# Stepwise Redesign of a Nanobody Against a Bacterial HEPN Domain-Containing Protein

The target was a HEPN domain-containing protein from Bacteria.

Target sequence: MNDNRVRVLKNKAEQDYTTVTILMSAQGSSPDIIVFHIQQMIEKLLKAFLVKMNVLYRFTHDITYLLEEAINIDGTFRNYYEISELLAPYAVIVRYEEGYEISFEEAEVLLDRALKLREKILCSIT

Starting nanobody, numbered sequentially from its first residue: QVQLQESGGGLVQAGGSLRLSCAASGITFSDNTLAWYRQTPGKQRERIAIILSTGLTFYVDSVKGRFTISRDDAKNTMYLQMNSLIPEDTAVYYCNLYTLEDFKLEHFWGRGTQVTVSS

Here is the predicted structure of the unmutated complex.
Amino acid sequence: MNDNRVRVLKNKAEQDYTTVTILMSAQGSSPDIIVFHIQQMIEKLLKAFLVKMNVLYRFTHDITYLLEEAINIDGTFRNYYEISELLAPYAVIVRYEEGYEISFEEAEVLLDRALKLREKILCSIT
Amino acid sequence: QVQLQESGGGLVQAGGSLRLSCAASGITFSDNTLAWYRQTPGKQRERIAIILSTGLTFYVDSVKGRFTISRDDAKNTMYLQMNSLIPEDTAVYYCNLYTLEDFKLEHFWGRGTQVTVSS
Repeated sequence: MNDNRVRVLKNKAEQDYTTVTILMSAQGSSPDIIVFHIQQMIEKLLKAFLVKMNVLYRFTHDITYLLEEAINIDGTFRNYYEISELLAPYAVIVRYEEGYEISFEEAEVLLDRALKLREKILCSIT
Repeated sequence: QVQLQESGGGLVQAGGSLRLSCAASGITFSDNTLAWYRQTPGKQRERIAIILSTGLTFYVDSVKGRFTISRDDAKNTMYLQMNSLIPEDTAVYYCNLYTLEDFKLEHFWGRGTQVTVSS
């Protein structure tokens, strides 16, 4: 549990952020791939927060669980419960499920809300 | 009741400029995602610009460098500055607000404002 792990997680989350901004600007981008990277960004940032606070967490992609652990440390993280629940299903790229397709407009709203949580986390680990 | 109202449309010569405004009542712009769409007769409505609550913006290629979306959340107003207009920009322009409440994503639309660019 050290500053090196926090830095690596932050850097990987920034790679996800960069990927999202590129895909949002490109014609023909897949909204589900965009949201997958939004979820990955938040997952890595929540893990970085827990490492920074010296809190052990189980191996997981479940950002709702990671957020609950963050809430136990800083209760103001509860303000981000809704966006974490909305992102949680996108921990993997879902290509074969019938009857659900995310729109580009929905991906934009999810990004907008996720960036609020990103800023909260980044402020909390500096 | 949520209402969005566009203004600032009209007739303009090619090469000219217009500034569109959108004001809202019954809902605040802060924390919400905003966009401008346009539609020509016989074509599908096209989103041309979006601005996030964080201020981050995205544009379609056909308007990049010519159009600028902005927001003033204190006045509950969004703008579209349209420069170097060409006849192909002739369309009805719509204000759009995306909301997320109770895990439900919804769009709210203005009534539209006509922009006509003469050659």

All structures and binding outcomes reported here were computed; none was measured in a laboratory.

## 1. Ser53Thr, Phe58His and Asp102Tyr

Two of these mutations fell in CDR2 and one in CDR3. Ser53 hydrogen-bonded to the target's Asp112 through both backbone and side chain, Phe58 lay against the target's Met24 and Leu111, and the backbone of Asp102 hydrogen-bonded to the target's Glu82. The triple mutant came out far behind the starting design in the prediction, so none of its changes was kept. The model settled on no reliable placement, leaving the new contacts unknown. Histidine is more polar than phenylalanine and may have suited Met24 and Leu111 poorly, but the three effects cannot be separated.

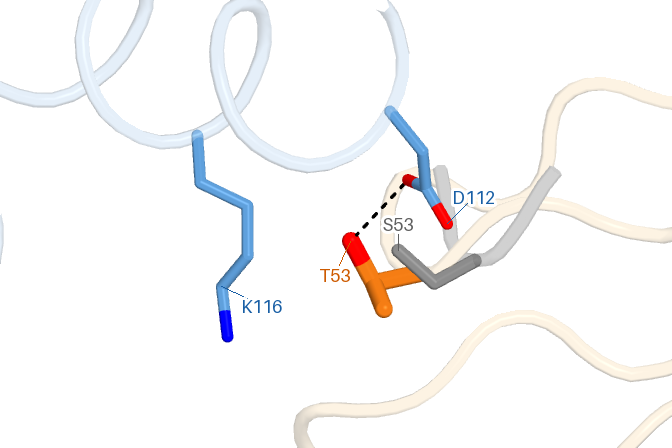
Close-up of Ser53Thr near the target's Asp112 and Lys116, with the old side chain in gray, the new one in orange and the target's residues in blue. Throughout, dashed lines are the polar contacts of just the one model drawn; the description keeps to bonds found in a majority of the models.

## 2. Thr33Glu, Leu52Lys and Leu105Val

Thr33, in CDR1, hydrogen-bonded to the target's Asp112. Leu52, in CDR2, rested on Leu111 and Asp112, and Leu105, in CDR3, on Glu106 and Val109. With all three replaced, computed binding went down by a large margin, and the starting design remained the running best. No trustworthy arrangement of the new side chains emerged. A likely contributor was Glu33, which put a negative charge near the negatively charged Asp112.

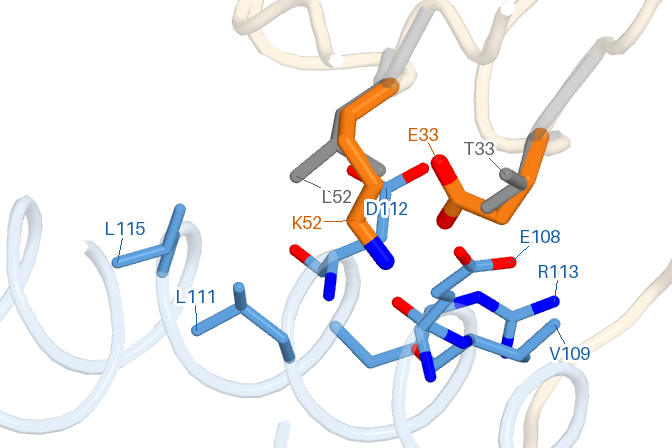
Close-up of Thr33Glu and Leu52Lys, laid onto the earlier design's pose, with the target's Glu108, Leu111, Asp112 and Leu115 among the residues drawn.

## 3. Leu100Ile and Asp102Leu

Both mutations were in CDR3. Leu100 touched the target's Glu82, Leu86 and Arg113, while Asp102 made its backbone hydrogen bond to Glu82. The modelled interaction became plainly weaker, and the pair was dropped. Ile100 now contacted Leu86, Val109 and Leu110, and Leu102 only grazed Glu82. Isoleucine's different shape may have cost the contacts with Glu82 and Arg113, though the change at 102 could also have contributed.

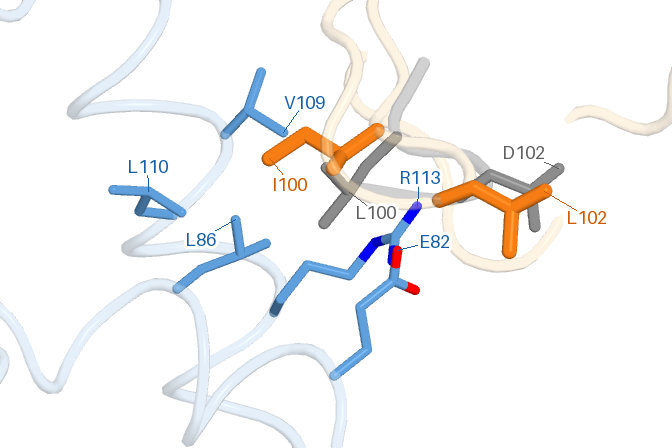
Close-up of Leu100Ile and Asp102Leu with the target's Glu82, Leu86, Val109, Leu110 and Arg113.

## 4. Leu52Phe and Asp102Arg

Position 52 was revisited with an aromatic residue in place of the leucine that lay on Leu111 and Asp112. Position 102, next to the target's Glu82, went from a negative to a positive side chain. This pair came out plainly ahead in the prediction, and both mutations were carried forward.

Phe52 reached Glu108, Leu111, Asp112 and Leu115. Arg102 touched Glu82 only lightly, without the former backbone hydrogen bond. Nearby, Leu100 gained contact with Val109 and Leu105 with Glu105, while Phe58 lost Leu111. The larger ring at 52 probably covered more of the target's nonpolar surface, but a benefit from the new charge at 102 cannot be excluded.

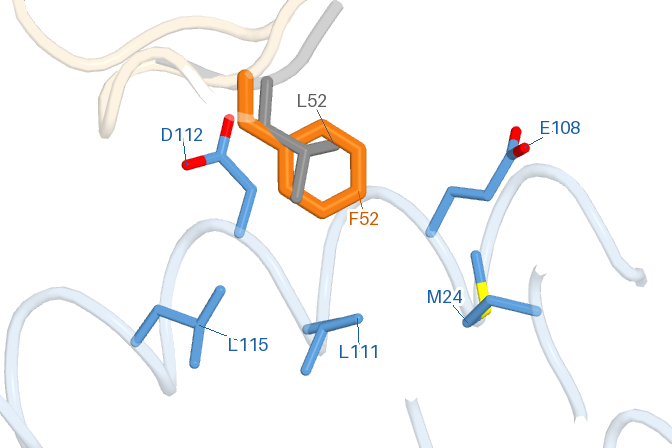
Close-up of Leu52Phe with the target's Met24, Glu108, Leu111, Asp112 and Leu115.

## 5. Thr33Leu and Phe52Val

Thr33 still hydrogen-bonded to Asp112, and Phe52 covered Glu108, Leu111, Asp112 and Leu115. Changing both left the variant far behind the running best in the prediction, and neither was retained. Its contacts could not be read with confidence. Leucine's side chain cannot hydrogen-bond and valine is much smaller than phenylalanine, so either loss might account for the drop.

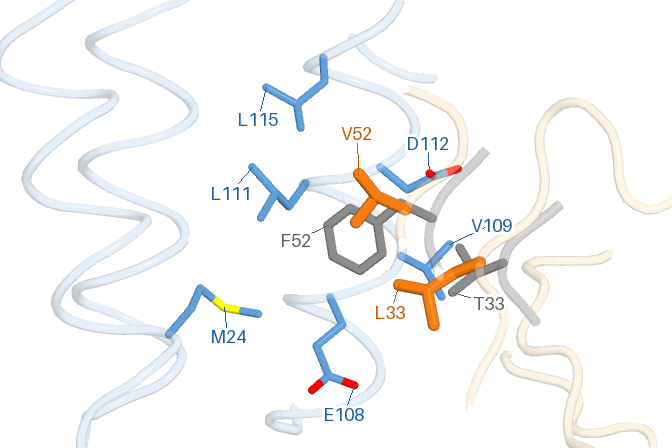
Close-up of Thr33Leu and Phe52Val with the target's Glu108, Leu111, Asp112 and Leu115 among the residues drawn.

## 6. Phe52Leu and Phe58Leu

These CDR2 mutations replaced two aromatic residues. Phe52 made the broad contact described above, whereas Phe58 had no steady contact with the target in the running best. Computed binding fell sharply, and the running best was unchanged. Leu52 kept Leu111 and Asp112 but lost Glu108 and Leu115. Leu58 rested on Met24, and Leu105 let go of Glu105. The smaller, non-aromatic side chains probably covered the surface less well, though their shares of the loss are unknown.

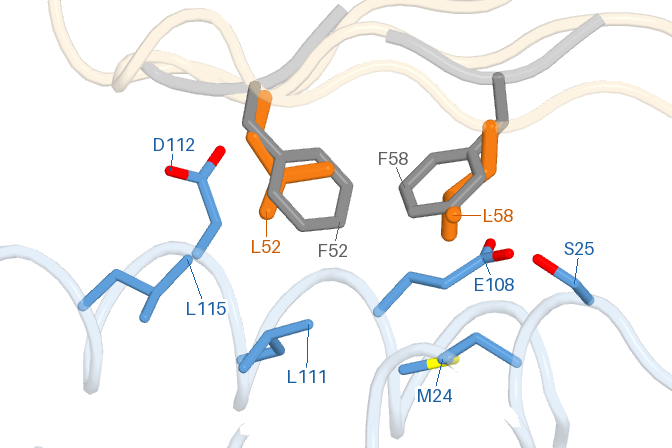
Close-up of Phe52Leu and Phe58Leu with the target's Met24, Ser25, Glu108, Leu111, Asp112 and Leu115.

## 7. Ile50Thr, Phe52Trp and Ser53Tyr

Three CDR2 residues changed together: Ile50, which only brushed Glu108; Phe52, with its broad contact; and Ser53, with its two kinds of hydrogen bond to Asp112. The modelled interaction weakened greatly, and all three mutations were discarded. No dependable pose was available to show the new contacts. Tyrosine is far bulkier than serine and may have crowded the site near Asp112, but tryptophan or threonine could equally have been at fault.

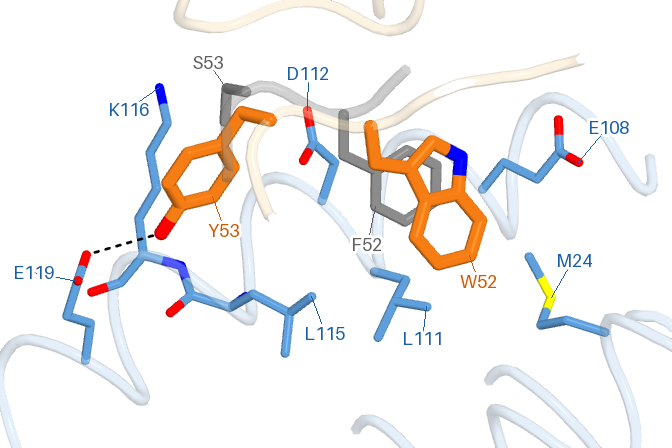
Close-up of Phe52Trp and Ser53Tyr with the target's Glu108, Leu111, Asp112 and Leu115 among the residues drawn.

## 8. Ser30Leu and Thr54Ser

Ser30, in CDR1, had no steady contact with the target. Thr54, in CDR2, lay against Leu115 and Lys116. The double mutant came out plainly behind in the prediction and was not adopted. Leu30 still made no steady contact, while Ser54 only skimmed Asp112 and Leu115. Serine is smaller than threonine, which may explain the thinner contact at 54.

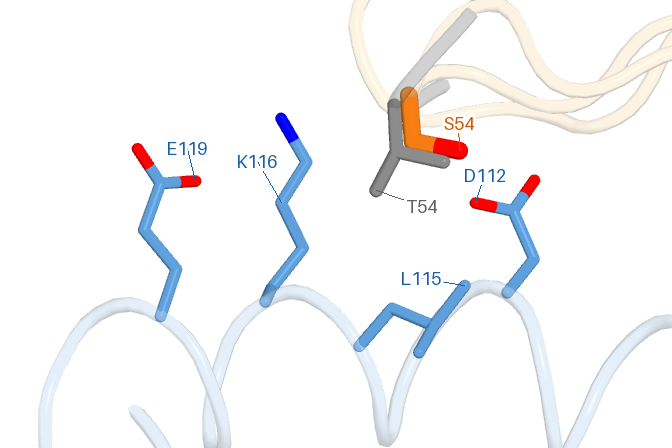
Close-up of Thr54Ser with the target's Asp112, Leu115, Lys116 and Glu119.

## 9. Leu56Phe, Tyr98Arg and Leu100Pro

Leu56, in CDR2, touched Leu115 slightly. In CDR3, Tyr98 rested on Glu105 and Val109, and Leu100 contacted Val109 and Leu110 while its backbone hydrogen-bonded to Arg113. With these residues replaced, computed binding went down by a wide margin, and the running best stood. The new contacts could not be resolved. Proline is smaller than leucine and may have filled the space beside Val109 and Leu110 less well, but the other two mutations may also have contributed.

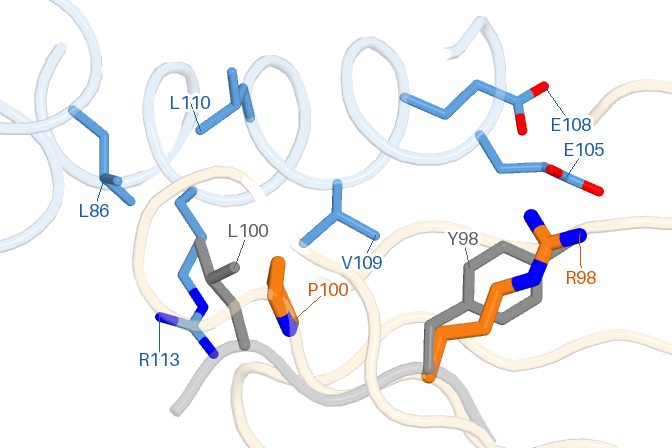
Close-up of Tyr98Arg and Leu100Pro, laid onto the earlier design's pose, with the target's Glu105, Glu108, Val109, Leu110 and Arg113 among the residues drawn.

## 10. Thr33Asp, Arg102Met and Phe103Leu

Thr33 held its hydrogen bond to Asp112, Arg102 lightly touched Glu82, and Phe103, in CDR3, lay on Leu86. This combination fell far behind in the prediction, and nothing was carried forward. Once more, no reliable pose showed where the new side chains went. Asp33 would have placed a second negative charge near Asp112, a plausible but unisolated cause.

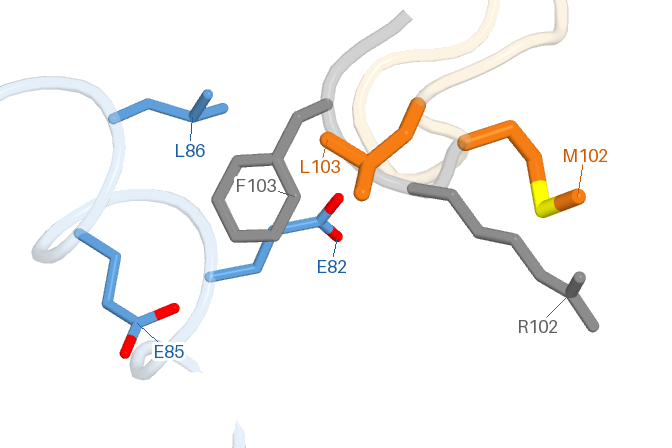
Close-up of Arg102Met and Phe103Leu, laid onto the earlier design's pose, with the target's Glu82, Glu85 and Leu86.

## 11. Phe29Ile, Phe52Leu and His107Arg

Phe29, in CDR1, and His107, in CDR3, lacked steady contact with the target; Phe52 still spanned Glu108 to Leu115. The triple mutant showed plainly weaker predicted binding, so the running best was kept. Leu52 again lost Glu108 and Leu115, Ile29 remained without contact, and Arg107 just reached Glu105.

Among the unchanged residues, Tyr37 gained a hydrogen bond to Glu105, Arg47 contact with Glu108 and Phe58 contact with Thr21, while Thr54 lost Lys116. The smaller side chain at 52 is the likeliest reason, as those gains did not make up the difference.

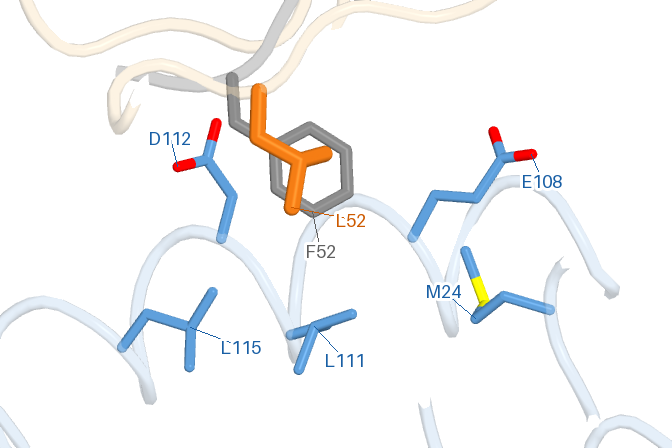
Close-up of Phe52Leu with the target's Met24, Glu108, Leu111, Asp112 and Leu115.

## 12. Leu100Phe, Glu101Pro and Phe103Leu

All three sites were in CDR3. Leu100 contacted Val109 and Leu110 and made a backbone hydrogen bond to Arg113, Glu101 grazed Glu82, and Phe103 rested on Leu86. The modelled interaction got plainly weaker, and the mutations were abandoned. Phe100 touched Glu106, Val109 and Leu110 without the bond to Arg113; Pro101 had no steady contact, and Leu103 stayed on Leu86. Phenylalanine may have been too bulky at 100, but the contacts do not settle the matter.

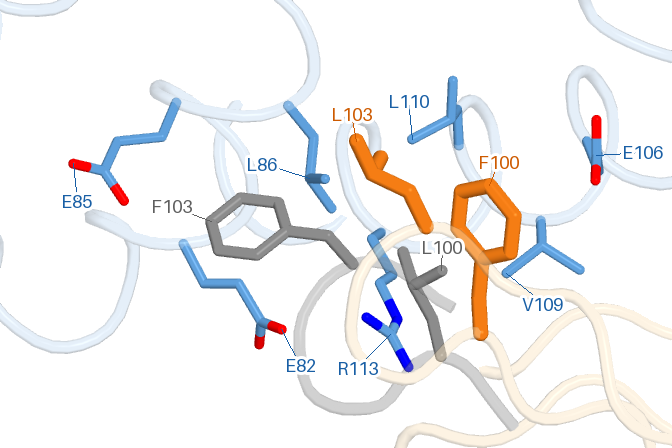
Close-up of Leu100Phe and Phe103Leu with the target's Leu86, Glu106, Val109, Leu110 and Arg113 among the residues drawn.

## 13. Ser30Leu and Phe103Gly

Leu30 was tried again at its contact-free CDR1 position, this time with Phe103, which lay on Leu86, reduced to glycine. Computed binding went up plainly, and both mutations joined the running best. Leu30 still had no steady contact, Gly103 only brushed Leu86 and Glu106, and Tyr37 gained a hydrogen bond to Glu105. The bulky ring at 103 was perhaps dispensable, but these contacts do not fully explain the improvement.

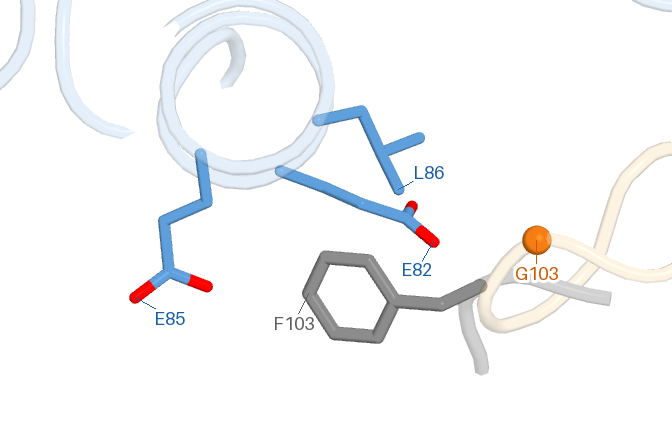
Close-up of Phe103Gly with the target's Glu82, Glu85 and Leu86.

## 14. Thr54Val, Tyr98Lys and His107Met

Thr54 lay on Leu115 and Lys116, Tyr98 on Glu105 and Val109, and His107 hydrogen-bonded to Glu105. Replacing all three put the variant plainly ahead in the prediction, and the whole set was carried forward.

Val54 contacted Leu115, Lys116 and Glu119. Lys98 kept Glu105 and Val109 and added a salt bridge with Glu108, while Met107 rested on Glu105. Elsewhere, Phe58 gained Thr21, Thr99 a hydrogen bond to Arg113, and Gly103 a backbone hydrogen bond to Glu82. Tyr37 lost its bond to Glu105, and Leu100 lost both Leu110 and its backbone bond to Arg113. Lysine's positive charge between two glutamates is an attractive explanation, but no variant isolated it.

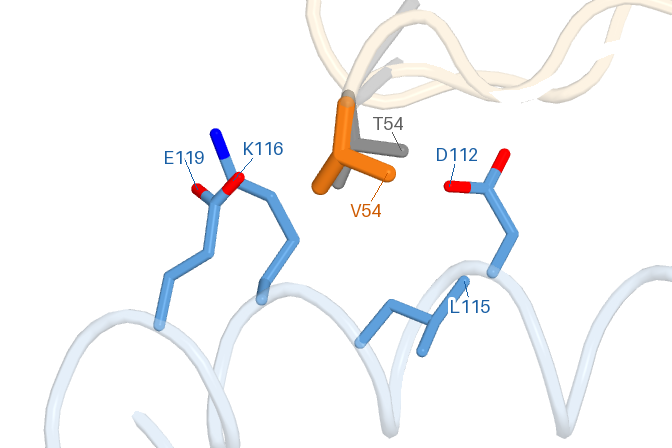
Close-up of Thr54Val with the target's Asp112, Leu115, Lys116 and Glu119.

## 15. Val54Tyr and Gly103Tyr

Val54 touched Leu115, Lys116 and Glu119, and the backbone of Gly103 hydrogen-bonded to Glu82. With tyrosine at both sites, the design came out plainly behind, and the running best was retained. Tyr54 kept only Lys116. Tyr103 held the backbone bond, hydrogen-bonded to Glu85 and contacted Glu82, Glu85 and Leu86. Leu100 gained Leu86 and Leu105 gained Val109, while Thr99 lost its bond to Arg113. Tyrosine's size may have suited position 54 poorly, with the added contacts failing to compensate.

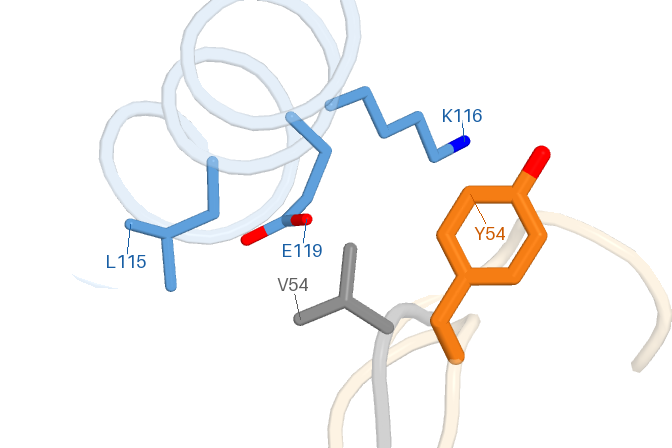
Close-up of Val54Tyr with the target's Leu115, Lys116 and Glu119.

## 16. Asp31Glu and Thr33Arg

In CDR1, Asp31 formed a salt bridge with the target's Lys116, and Thr33 its hydrogen bond to Asp112. The double mutant showed much weaker predicted binding and was rejected. Glu31 preserved the salt bridge. Arg33 contacted Asp112 and Glu108 and formed a salt bridge with the latter, but Lys98 lost Val109 and Met107 lost Glu105. Leu100 regained Leu110 and its backbone bond to Arg113. The large arginine may have disturbed its neighbors, as its favorable charge did not rescue the result.

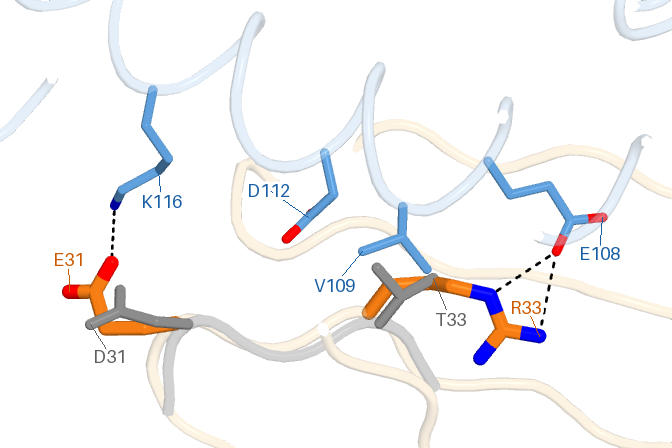
Close-up of Asp31Glu and Thr33Arg with the target's Glu108, Val109, Asp112 and Lys116.

## 17. Ser53Ala, Phe58Tyr and Gly103Leu

Ser53 bonded to Asp112 through backbone and side chain, Phe58 lay on Thr21 and Met24, and Gly103 made its backbone bond to Glu82. Computed binding dropped by a large margin, and all three mutations were set aside. Ala53 kept only the backbone bond. Tyr58 held its contacts and added Leu111, while Leu103 touched Leu86 but lost the bond to Glu82. Thr99 also lost Arg113. The missing hydrogen bonds probably mattered, though no single mutation can be blamed.

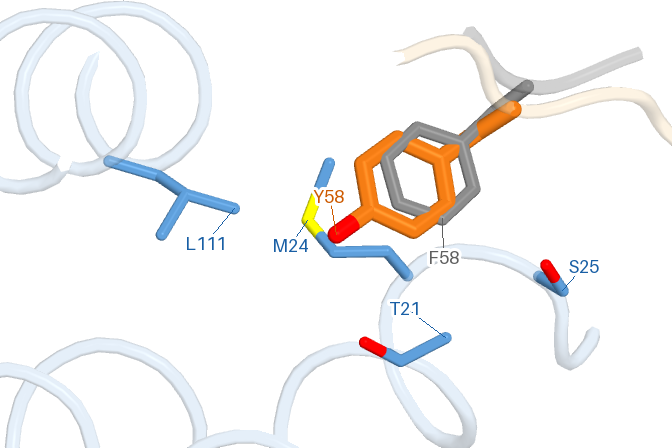
Close-up of Phe58Tyr with the target's Thr21, Met24, Ser25 and Leu111.

## 18. Ser53Val, Thr99Leu and Leu100Pro

Ser53 made its bonds to Asp112, Thr99 hydrogen-bonded to Arg113, and Leu100 rested on Val109 and Arg113. The variant came out plainly behind in the prediction, leaving the running best in place. Val53 kept the backbone bond and contacted Asp112, Leu99 had no steady contact, and Pro100 retained both partners. Leu105 gained Val109, but Gly103 lost its bond to Glu82. Valine and leucine side chains cannot replace the hydrogen bonds of serine and threonine, a probable part of the loss.

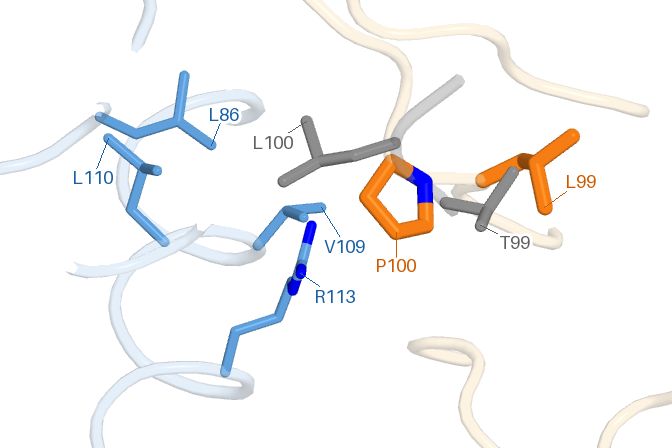
Close-up of Thr99Leu and Leu100Pro with the target's Leu86, Val109, Leu110 and Arg113.

## Overall best design

The best design was the one reached in step 14. It combined Ser30Leu, Leu52Phe, Thr54Val, Tyr98Lys, Asp102Arg, Phe103Gly and His107Met, and came out far ahead of the starting nanobody in the prediction.

Final sequence: QVQLQESGGGLVQAGGSLRLSCAASGITFLDNTLAWYRQTPGKQRERIAIIFSVGLTFYVDSVKGRFTISRDDAKNTMYLQMNSLIPEDTAVYYCNLKTLERGKLEMFWGRGTQVTVSS

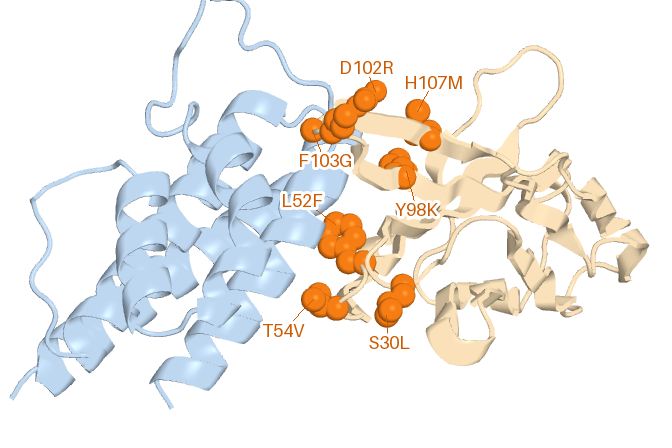
The whole final complex, with the target in pale blue, the binder in pale orange and the side chains that differ from the start as orange spheres.

## What this target wants from a binder

The predictions favored a binder that combined nonpolar cover with well-placed polar and positive groups. In CDR2, position 52 favored phenylalanine over Leu111 and Leu115; variants with leucine, valine, tryptophan or lysine there all fell behind, though always alongside other changes. Position 54 favored compact valine, while serine and tyrosine appeared in weaker variants. Phenylalanine remained the best choice found at 58.

Near the target's Asp112, small hydrogen-bonding residues were favored: Thr33 and Ser53. No replacement at either position improved the prediction, including acidic, nonpolar and large side chains. Asp31 offered a matching negative charge to Lys116.

In CDR3, the target's glutamates made positive charge attractive. Lys98, beside Glu105 and Glu108, was part of an improved design, as was Arg102 near Glu82. Yet Arg98 appeared in a much weaker combination, so charge alone was no guarantee. Leucine was the best residue found at 100, where isoleucine, phenylalanine and proline all accompanied losses. Glycine was favored at 103, even though larger side chains could make more contact.

The predictions therefore advise against adding acidic groups near Asp112, trimming the ring at 52, or giving up the hydrogen bonds of Thr33 and Ser53 for bulk. Because most mutations were tested in groups, these remain preferences to test singly, not established rules.